The target is a histidine kinase from Arthrobacter, possibly just one of its domains: MTTTDSLQLTEHEILALLAFNDGESTALTREIFRLTPQADNEQLTKAGMTTLLVRGLAELSDSDLVLKGPTEFIAAVMATAGDWLEIALVTPERNHVMFAVASAGGAFVANANGNGTHGFTPLKNDRPVLKFGLDAAAHYLGDSGLEPDGSGSPGRRPVAAQIKHHGLGVQSKTANLMVDESGTWQLATGDGDQLAKREVDGSVALELFEEALELDHDTTGSE

The starting binder is a nanobody of 114 residues: QVQLQESGGGLVQAGGSLRLSCAASGSIAGAKKVGWYRQAPGKQREFVAISLFGINYYAGSVKGRFTISRDNAKNTVYLQMNSLEPEDTAVYYCNVRLGGQEYWGQGTQVTVSA

The predicted pose of the binder on its target:
């Protein structure tokens, strides 16, 4: 996926898109993007709307807002979303944050740029977002220079993948998978900041990570 | 505290029109956000139309056919529905955000026959 395929939005522009599609999905999306406190200030939402208009990402027809191209897609997915991931890829030097969001009609990933802007890229909607998150984690952990059996050498850096998985009407699941400087794999699971850590075999670490992140779906169908 | 009551629903033939009204028990002049949602049997409630800061936005399935408006003097929000299709059959709810709180009506049934 290239940077030329992403739609760059400010946090206030995201607030504006969410404000035009009020509902349970947009409320959770706002919380996941860490935008809930800002939503109480309606002037920030208005500012986001006006920059969308200036940028040509939205237009007015009389008093009617018309979202353009990729912006319409992003707004539509957020309005009906049912599946979310928060993904943080962590080394001592950096923290790379992504959000994956899916609805029946589409999916996207938003990469946090660290400056109050996010890059939005469509995802194929042919599998659950959890699989995307696991692939991202596996790729990142493999790029650390670590080997699955922990045979790394001087220069190895500890790396971690932190994922939180959300759905409508179900309890979220949080897990951290990490490899330390000695090559030891550890899986931390639980709720919130109270994660319980245990050493795991590297050959099954990703499978255990996935299991920890699967939602407990019962009868949560729409009505 | 504000109570909302929808009216104007009913049975209509495809191609017909209806105008829904949502009467508020108190002033809505300070509300920056008003909207209409609908829920068909067995489906999740979905967005239909919203007015935010005097700017309107519509779901793609109703764009060009539905119009949201309001009359602050009458404390009423309207949804004009033209060129109705059987797929528009649902319970329609109005929504108003006022003073940081969301208010919802009880809904009015719209049924569009082929």
């Amino acid at each position: 996926m290239t940077t030329t395929d992403s739609l760059q939005l400010t946090e206030h522009e995201i607030l504006a898109l969410l404000a035009f599609n009020d509902g349970e999905s947009t409320a959770l999306t706002r919380e996941i993007f860490r935008l809930t406190p800002q939503a109480d200030n309606e002037q920030l939402t208005k500012a986001g709307m006006t920059t969308l208009l200036v940028r040509g990402l939205a237009e007015l027809s009389d008093s009617d807002l018309v979202l353009k191209g990729p912006t319409e897609f992003i707004a539509a997915v957020m309005a009906t979303a049912g599946d979310w991931l928060e993904i943080a890829l962590v080394t001592p030097e950096r923290n790379h944050v992504m959000f994956a969001v899916a609805s029946a009609g589409g999916a996207f990933v938003a990469n946090a740029n660290g400056n109050g802007t996010h890059g939005f890229t469509p995802l194929k909607n042919d599998r659950p977002v959890l699989k995307f998150g696991l692939d991202a984690a596996a790729h990142y952990l493999g790029d650390s220079g670590l080997e699955p059996d922990g045979s790394g050498s001087p220069g190895r850096r500890p790396v971690a993948a932190q994922i939180k998985h959300h759905g409508l009407g179900v309890q979220s699941k949080t897990a951290n998978l990490m490899v330390d400087e000695s090559g030891t794999w550890q899986l931390a699971t639980g709720d919130g900041d109270q994660l319980a850590k245990r050493e795991v075999d590297g050959s099954v670490a990703l499978e255990l990570f996935e299991e920890a992140l699967e939602l407990d779906h019962d009868t949560t169908g729409s009505e | 505290q504000v109570q909302l009551q929808e009216s104007g629903g009913g049975l209509v033939q495809a191609g017909g029109s209806l105008r829904l009204s949502c009467a508020a028990s108190g002033s809505i002049a300070g509300a920056k956000k008003v909207g209409w949602y609908r829920q068909a049997p067995g489906k999740q409630r979905e967005f239909v139309a919203i007015s935010l800061f005097g700017i309107n936005y519509y779901a793609g399935s109703v764009k060009g056919r539905f119009t949201i408006s309001r009359d602050n003097a009458k404390n009423t929000v309207y949804l004009q529905m033209n060129s109705l299709e059987p797929e528009d059959t649902a319970v329609y709810y109005c929504n108003v955000r006022l003073g940081g709180q969301e208010y919802w009506g009880q809904g009015t049934q719209v049924t569009v026959s082929a």

The site combines helical target residues, including A19, F20, E42, K46 and M49, with the loop residues N21 and D22 and a strand running from D64 to L67. The nanobody's second binding loop, CDR2, surrounds target F20 and pairs with the strand's backbone, while K33 in CDR1 forms a salt bridge with target D22. Numbering is sequential along each chain and follows no antibody scheme. Every structure and outcome here comes from a computer model, and nothing has been measured in a lab.

What happens when the binder takes two CDR2 substitutions, L52Y+Y58H?

Predicted binding is weaker than for the starting design. Originally, binder L52 rests against target A19 and F20, and binder Y58 against target D64. Tyrosine may be too bulky at 52, but the mutant has no reliable pose, and either substitution could be responsible.

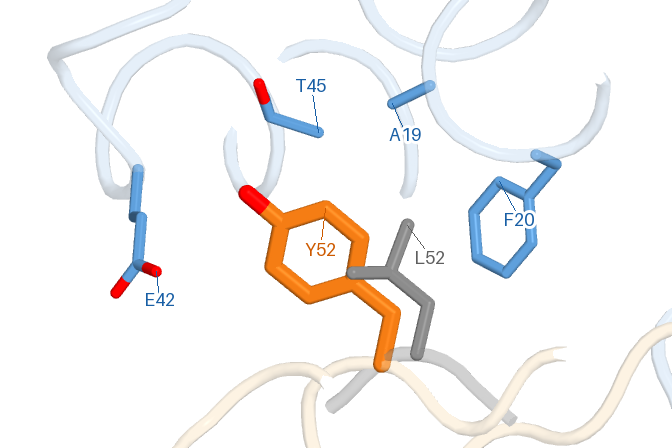
L52Y beside target A19, F20, E42 and T45, with the old side chain gray, the new one orange and target residues blue. In every panel, a dashed line is a polar contact in that particular model; a bond that most other predictions lack is treated as absent in the text.

How does N56Q, which lengthens a CDR2 amide by one carbon, compare with the start?

It is predicted to weaken binding. Binder N56 makes backbone hydrogen bonds with target S63 and L65 and also hydrogen bonds to target D64. A longer side chain might disturb this close pairing, though the model cannot place the mutant with confidence.

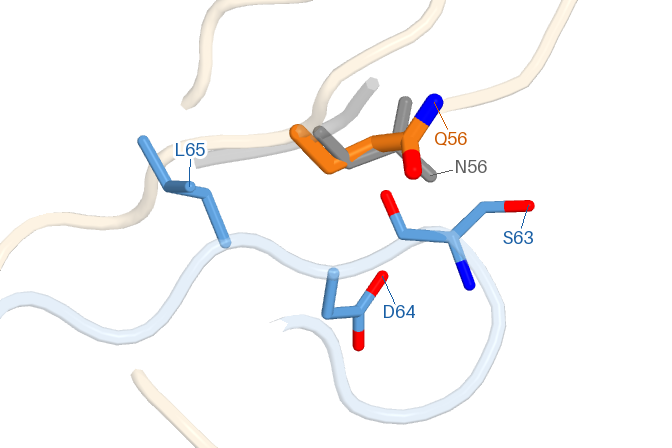
N56Q laid onto the earlier pose, near target S63, D64 and L65.

What comes of I50L+Y57I, which puts aliphatic side chains at both CDR2 positions?

This mutant scores below the start. Binder I50 and Y57 both touch target F20, and Y57 also covers target L65 and L67. The new contacts are uncertain, but the result suggests that hydrophobic character alone is not enough here.

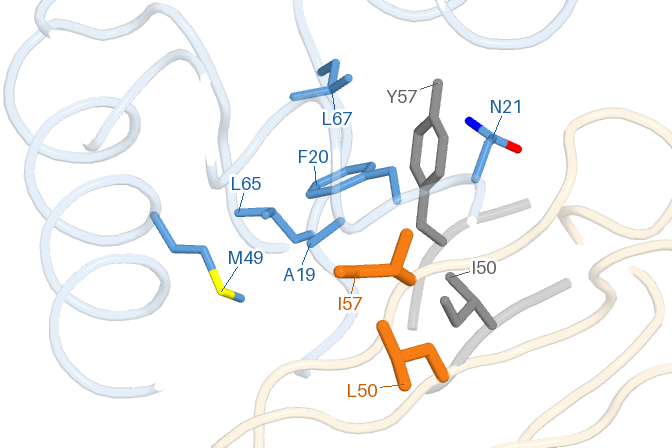
I50L+Y57I among target F20, N21, L65 and L67.

How does the starting design respond to a new ring and an acid, I50F+Y58E?

It becomes less likely to bind, by the model, and no dependable pose emerges. Phenylalanine could crowd target F20 where isoleucine fits, and glutamate could repel target D64 where tyrosine rests. The two effects cannot be separated.

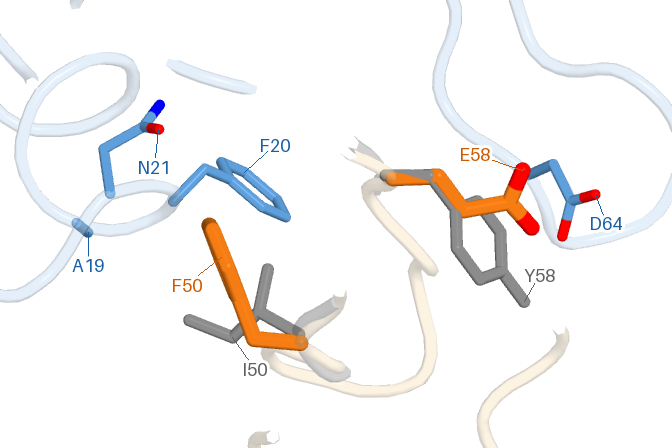
I50F+Y58E laid onto the earlier pose, near target F20 and D64.

What about V34I+L52M, spanning CDR1 and CDR2?

The pair is predicted to strengthen binding and becomes the running best. Binder position 34 has no consistent target contact before or after, M52 touches target A19 and F20 as leucine does, and binder I55 loses contact with F20. Flexible methionine may fit better, or I34 may improve the nanobody's internal packing, but the contacts do not explain the gain.

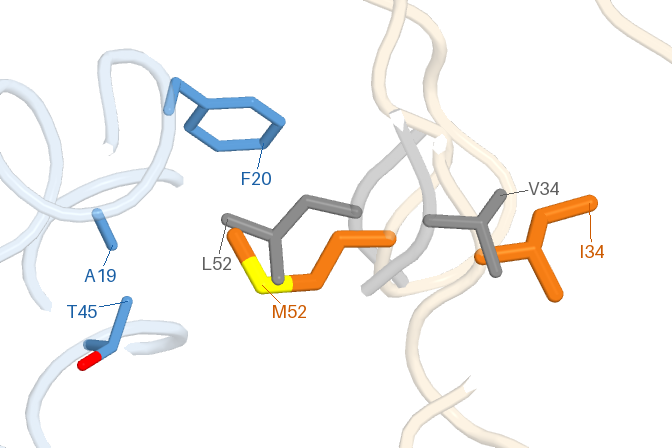
V34I+L52M with target A19, F20 and T45.

What follows from replacing three consecutive CDR2 residues with N56H+Y57I+Y58N?

Predicted binding is far weaker than for the running best. The original residues line the target strand, pairing with its backbone and covering target D64, L65 and L67. With no trustworthy pose for the mutant, disruption of this strip is a plausible but unconfirmed cause.

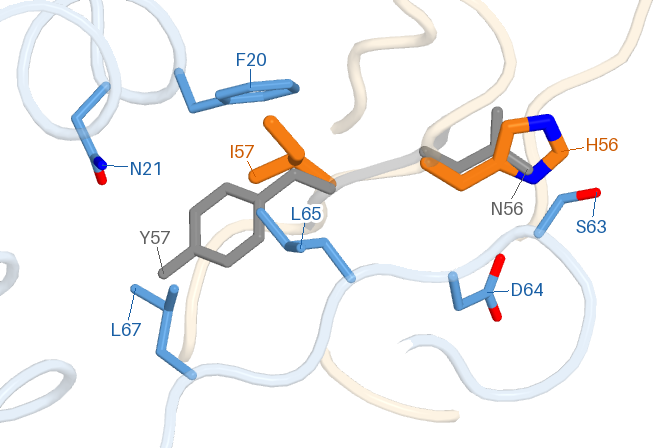
N56H+Y57I laid onto the earlier pose, near target F20, D64, L65 and L67.

How does M52D+Y58F fare?

It scores far below the running best, and its placement is uncertain. Aspartate would put a charge against nonpolar target A19 and F20, where methionine sits. That seems costlier than removing a hydroxyl near target D64, although neither substitution is tested alone.

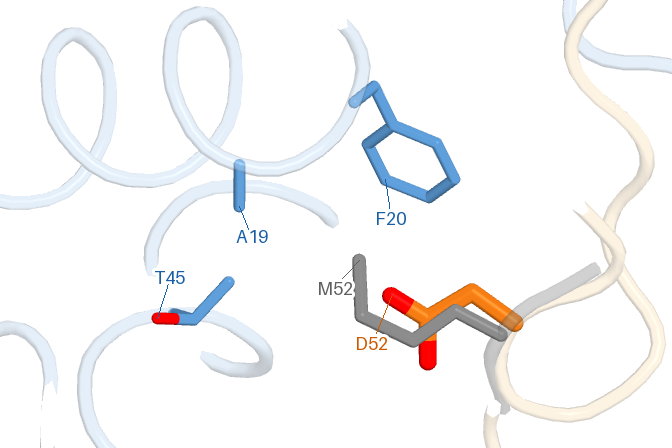
M52D laid onto the earlier pose, beside target A19, F20 and T45.

What does trimming one carbon from CDR2 with I55V do?

Predicted binding is stronger, and I55V is carried forward. Binder I55 touches target M49, L60 and L65, whereas V55 touches F20, L60 and L65. Binder F53 also gains target F20 and binder Y57 gains a hydrogen bond to target N21, while binder N56 lets go of target D64. The smaller side chain may allow the loop to settle around F20.

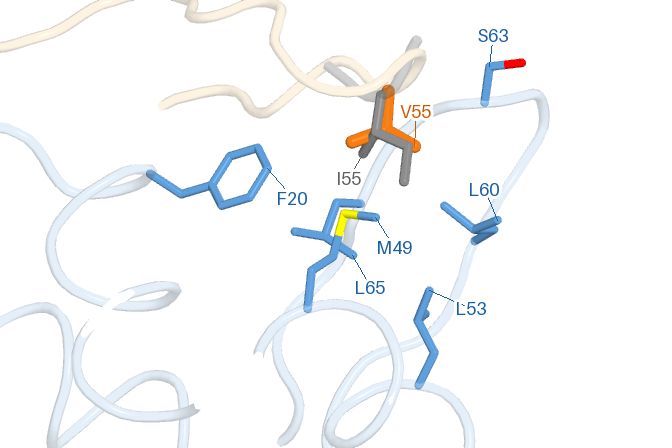
I55V among target F20, M49, L60 and L65.

Where does N56D+Y58L stand against this running best?

It is predicted to be very harmful. Binder N56 pairs with the target backbone and binder Y58 lies against target D64, but their replacements cannot be placed reliably. An acid next to D64 may be repelled, and losing the ring may add to the cost.

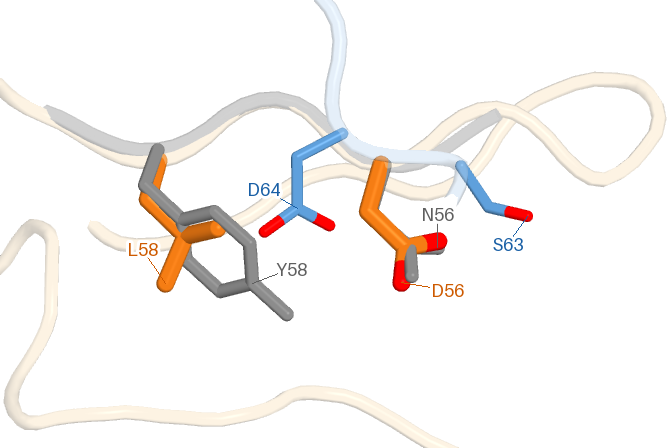
N56D+Y58L laid onto the earlier pose, beside target S63 and D64.

What if isoleucine returns alongside an arginine, in V55I+Y57R?

Predicted binding is about the same, so the running best stays. Like tyrosine, binder R57 touches target F20, L65 and L67 and hydrogen bonds to N21. It adds a hydrogen bond to the L65 backbone and a salt bridge with target E72. Binder I55 reaches target M49 as binder F53 loses it, so gains and losses may cancel.

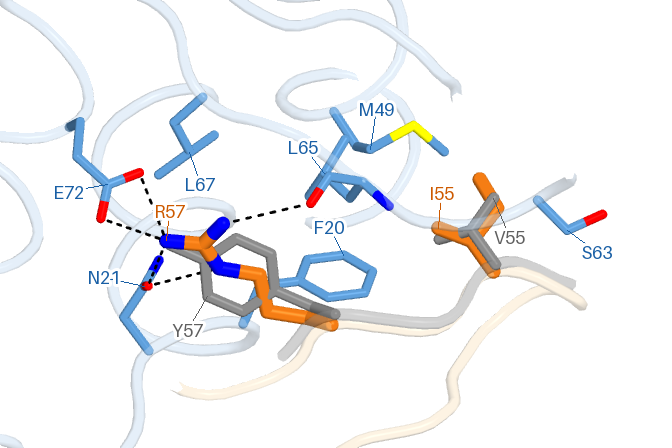
V55I+Y57R with target F20, N21, M49, L65 and E72.

What is the effect of M52L+Y57F?

The mutant is much less likely to bind, by the model. Binder F57 keeps its hydrophobic partners but, lacking a hydroxyl, loses the hydrogen bond to target N21, and binder L52 no longer touches target A19. Binder F53 and V55 lose target F20, and framework Y37 loses its hydrogen bond to target D22. New contacts elsewhere apparently fail to make up for this loosening.

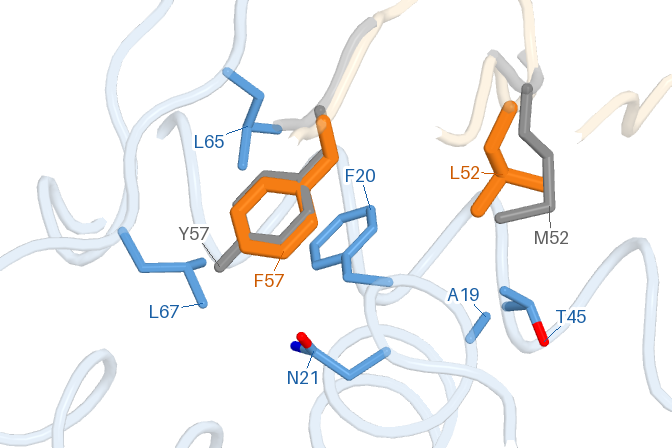
M52L+Y57F near target A19, F20, N21, L65 and L67.

How does Y57R behave on its own, with V55 retained?

It is predicted to weaken binding greatly. Tyrosine's contacts with target F20, N21, L65 and L67 give way to an unresolved pose. Since arginine is tolerated alongside binder I55, its effect appears to depend on the surrounding sequence.

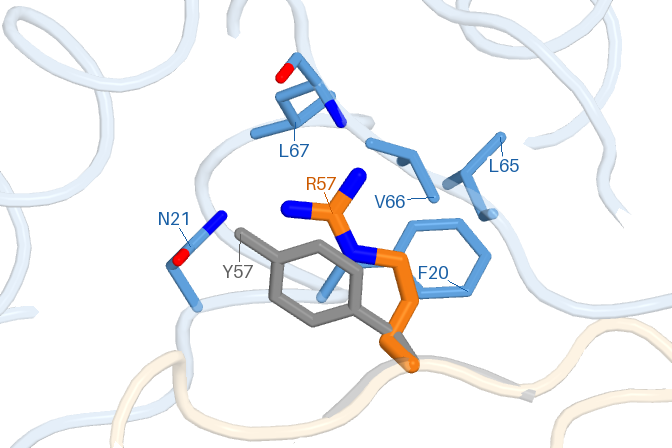
Y57R laid onto the earlier pose, near target F20, N21, L65 and L67.

What happens when two CDR3 substitutions accompany it, in Y57R+R97K+G99D?

This mutant scores above the running best, and all three substitutions are kept. Binder R57 touches target F20 and L67, hydrogen bonds to N21 and the L65 backbone, and forms a salt bridge with E72. Binder position 97 trades a salt bridge with target D40 for a glancing contact with A39 and D40, while position 99 still has no regular partner. The CDR3 pair changes how arginine fares, but the contacts do not show why.

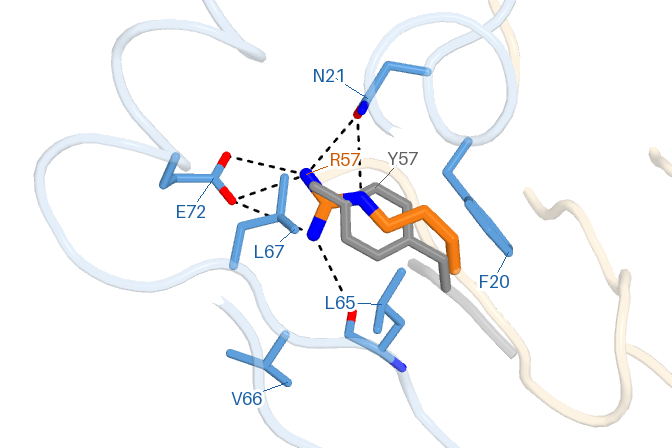
Y57R with target F20, N21, L65, L67 and E72.

What does removing a CDR3 charge with K97L do?

Predicted binding becomes far weaker. Binder K97 only grazes target A39 and D40, whereas L97 lies against target N95 and V97 in a different pose. An exposed hydrophobic side chain may favor a competing, poorer arrangement.

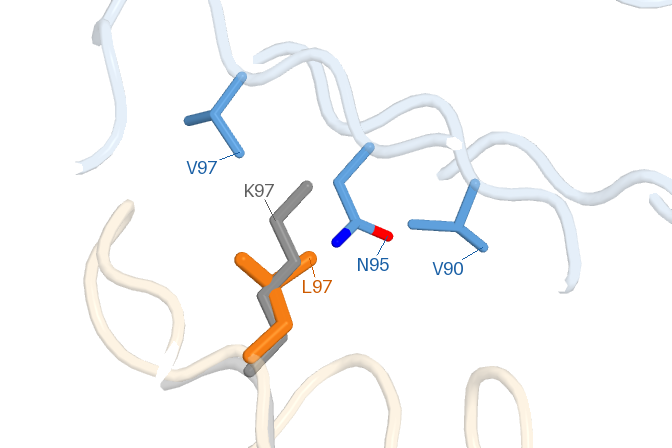
K97L near target V90, N95 and V97, with the old binder laid onto the new pose.

How does G54T, which adds a side chain within CDR2, turn out?

It is predicted to be very harmful. Binder G54 only brushes target S63, and the mutant has no convincing pose. Glycine can adopt backbone angles that are difficult for threonine, so the likely cost is to the loop's shape.

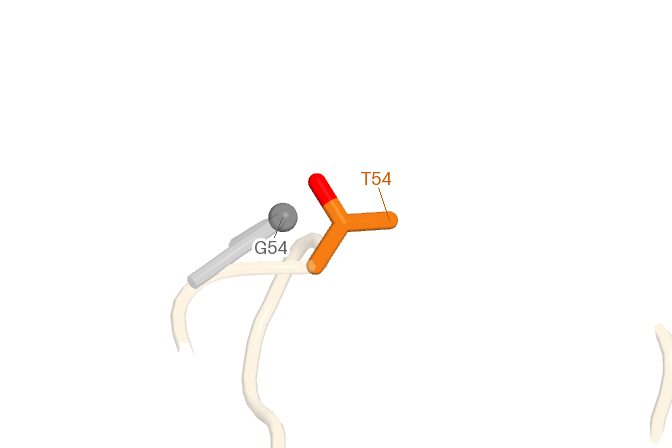
G54T laid onto the earlier pose, with no target residue close enough to draw.

What about a positive charge in CDR2, through Y58K?

It is predicted to be harmless but no help, and it is not kept. Binder K58 lies against target D64 as tyrosine does and adds a salt bridge to it. Competition from water may leave that charge pair with little net value.

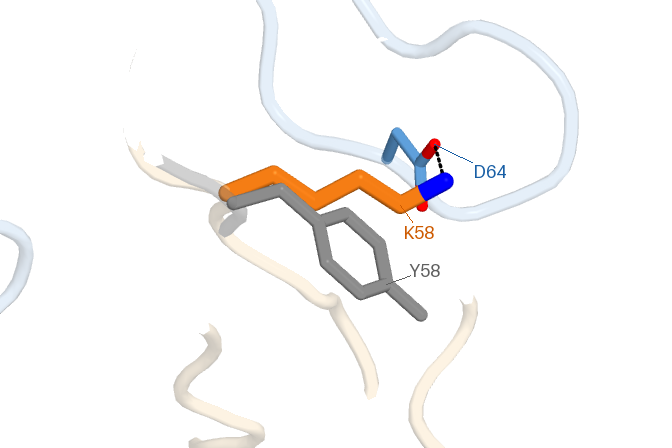
Y58K beside target D64.

What results from K33R+V55F+K97E, one substitution in each binding loop?

The mutant scores far below the running best and cannot be docked with confidence. Beforehand, binder K33 pairs with target D22, binder V55 sits among target F20, M49 and L60, and binder K97 is near target D40. Phenylalanine may overfill its space, glutamate may repel D40 and arginine may alter the salt bridge, but none can be singled out.

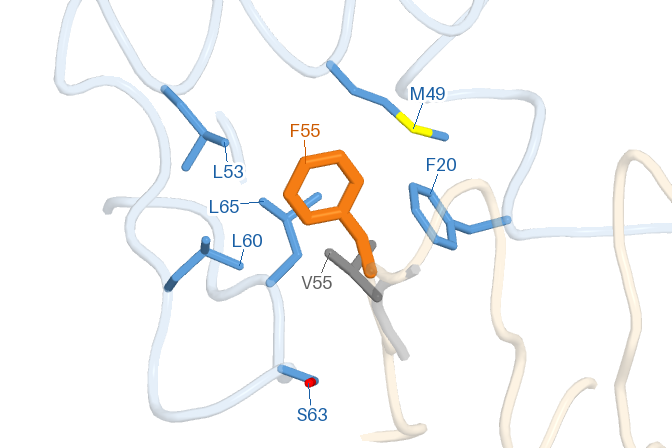
V55F among target F20, M49, L60 and L65.

The best design overall carries V34I+L52M+I55V+Y57R+R97K+G99D. Its predicted binding is far stronger than the start's, and the model is moderately confident of its interface. Its sequence is: QVQLQESGGGLVQAGGSLRLSCAASGSIAGAKKIGWYRQAPGKQREFVAISMFGVNRYAGSVKGRFTISRDNAKNTVYLQMNSLEPEDTAVYYCNVKLDGQEYWGQGTQVTVSA

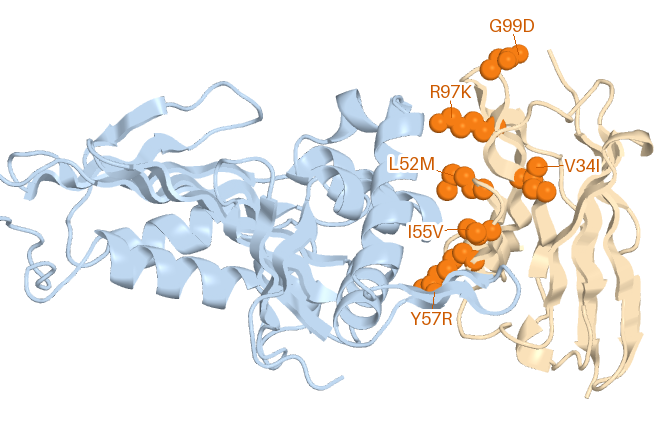
The final complex, with the target pale blue, the binder pale orange and side chains that differ from the start as orange spheres.

The predictions favor a binder whose CDR2 wraps target F20 in closely fitting hydrophobic side chains: I50, M52, F53 and a small V55. They also favor glycine at 54 and asparagine at 56, where the binder pairs with the target backbone. Binder position 57 does best when it both covers target F20 and L67 and hydrogen bonds to N21. Tyrosine does this, and arginine also reaches target E72, but arginine comes out ahead only with R97K+G99D. At the edges, binder K33 and Y37 supply polar partners for target D22, and position 58 accepts tyrosine or lysine against target D64.

The clearest things to avoid, by the model, are threonine at binder position 54, glutamine at 56, leucine at 97 and arginine at 57 without supporting substitutions. Combined mutants also argue, less firmly, against aromatic rings at 50, 52 and 55, purely nonpolar side chains at 57, and acids facing target F20, D40 or D64.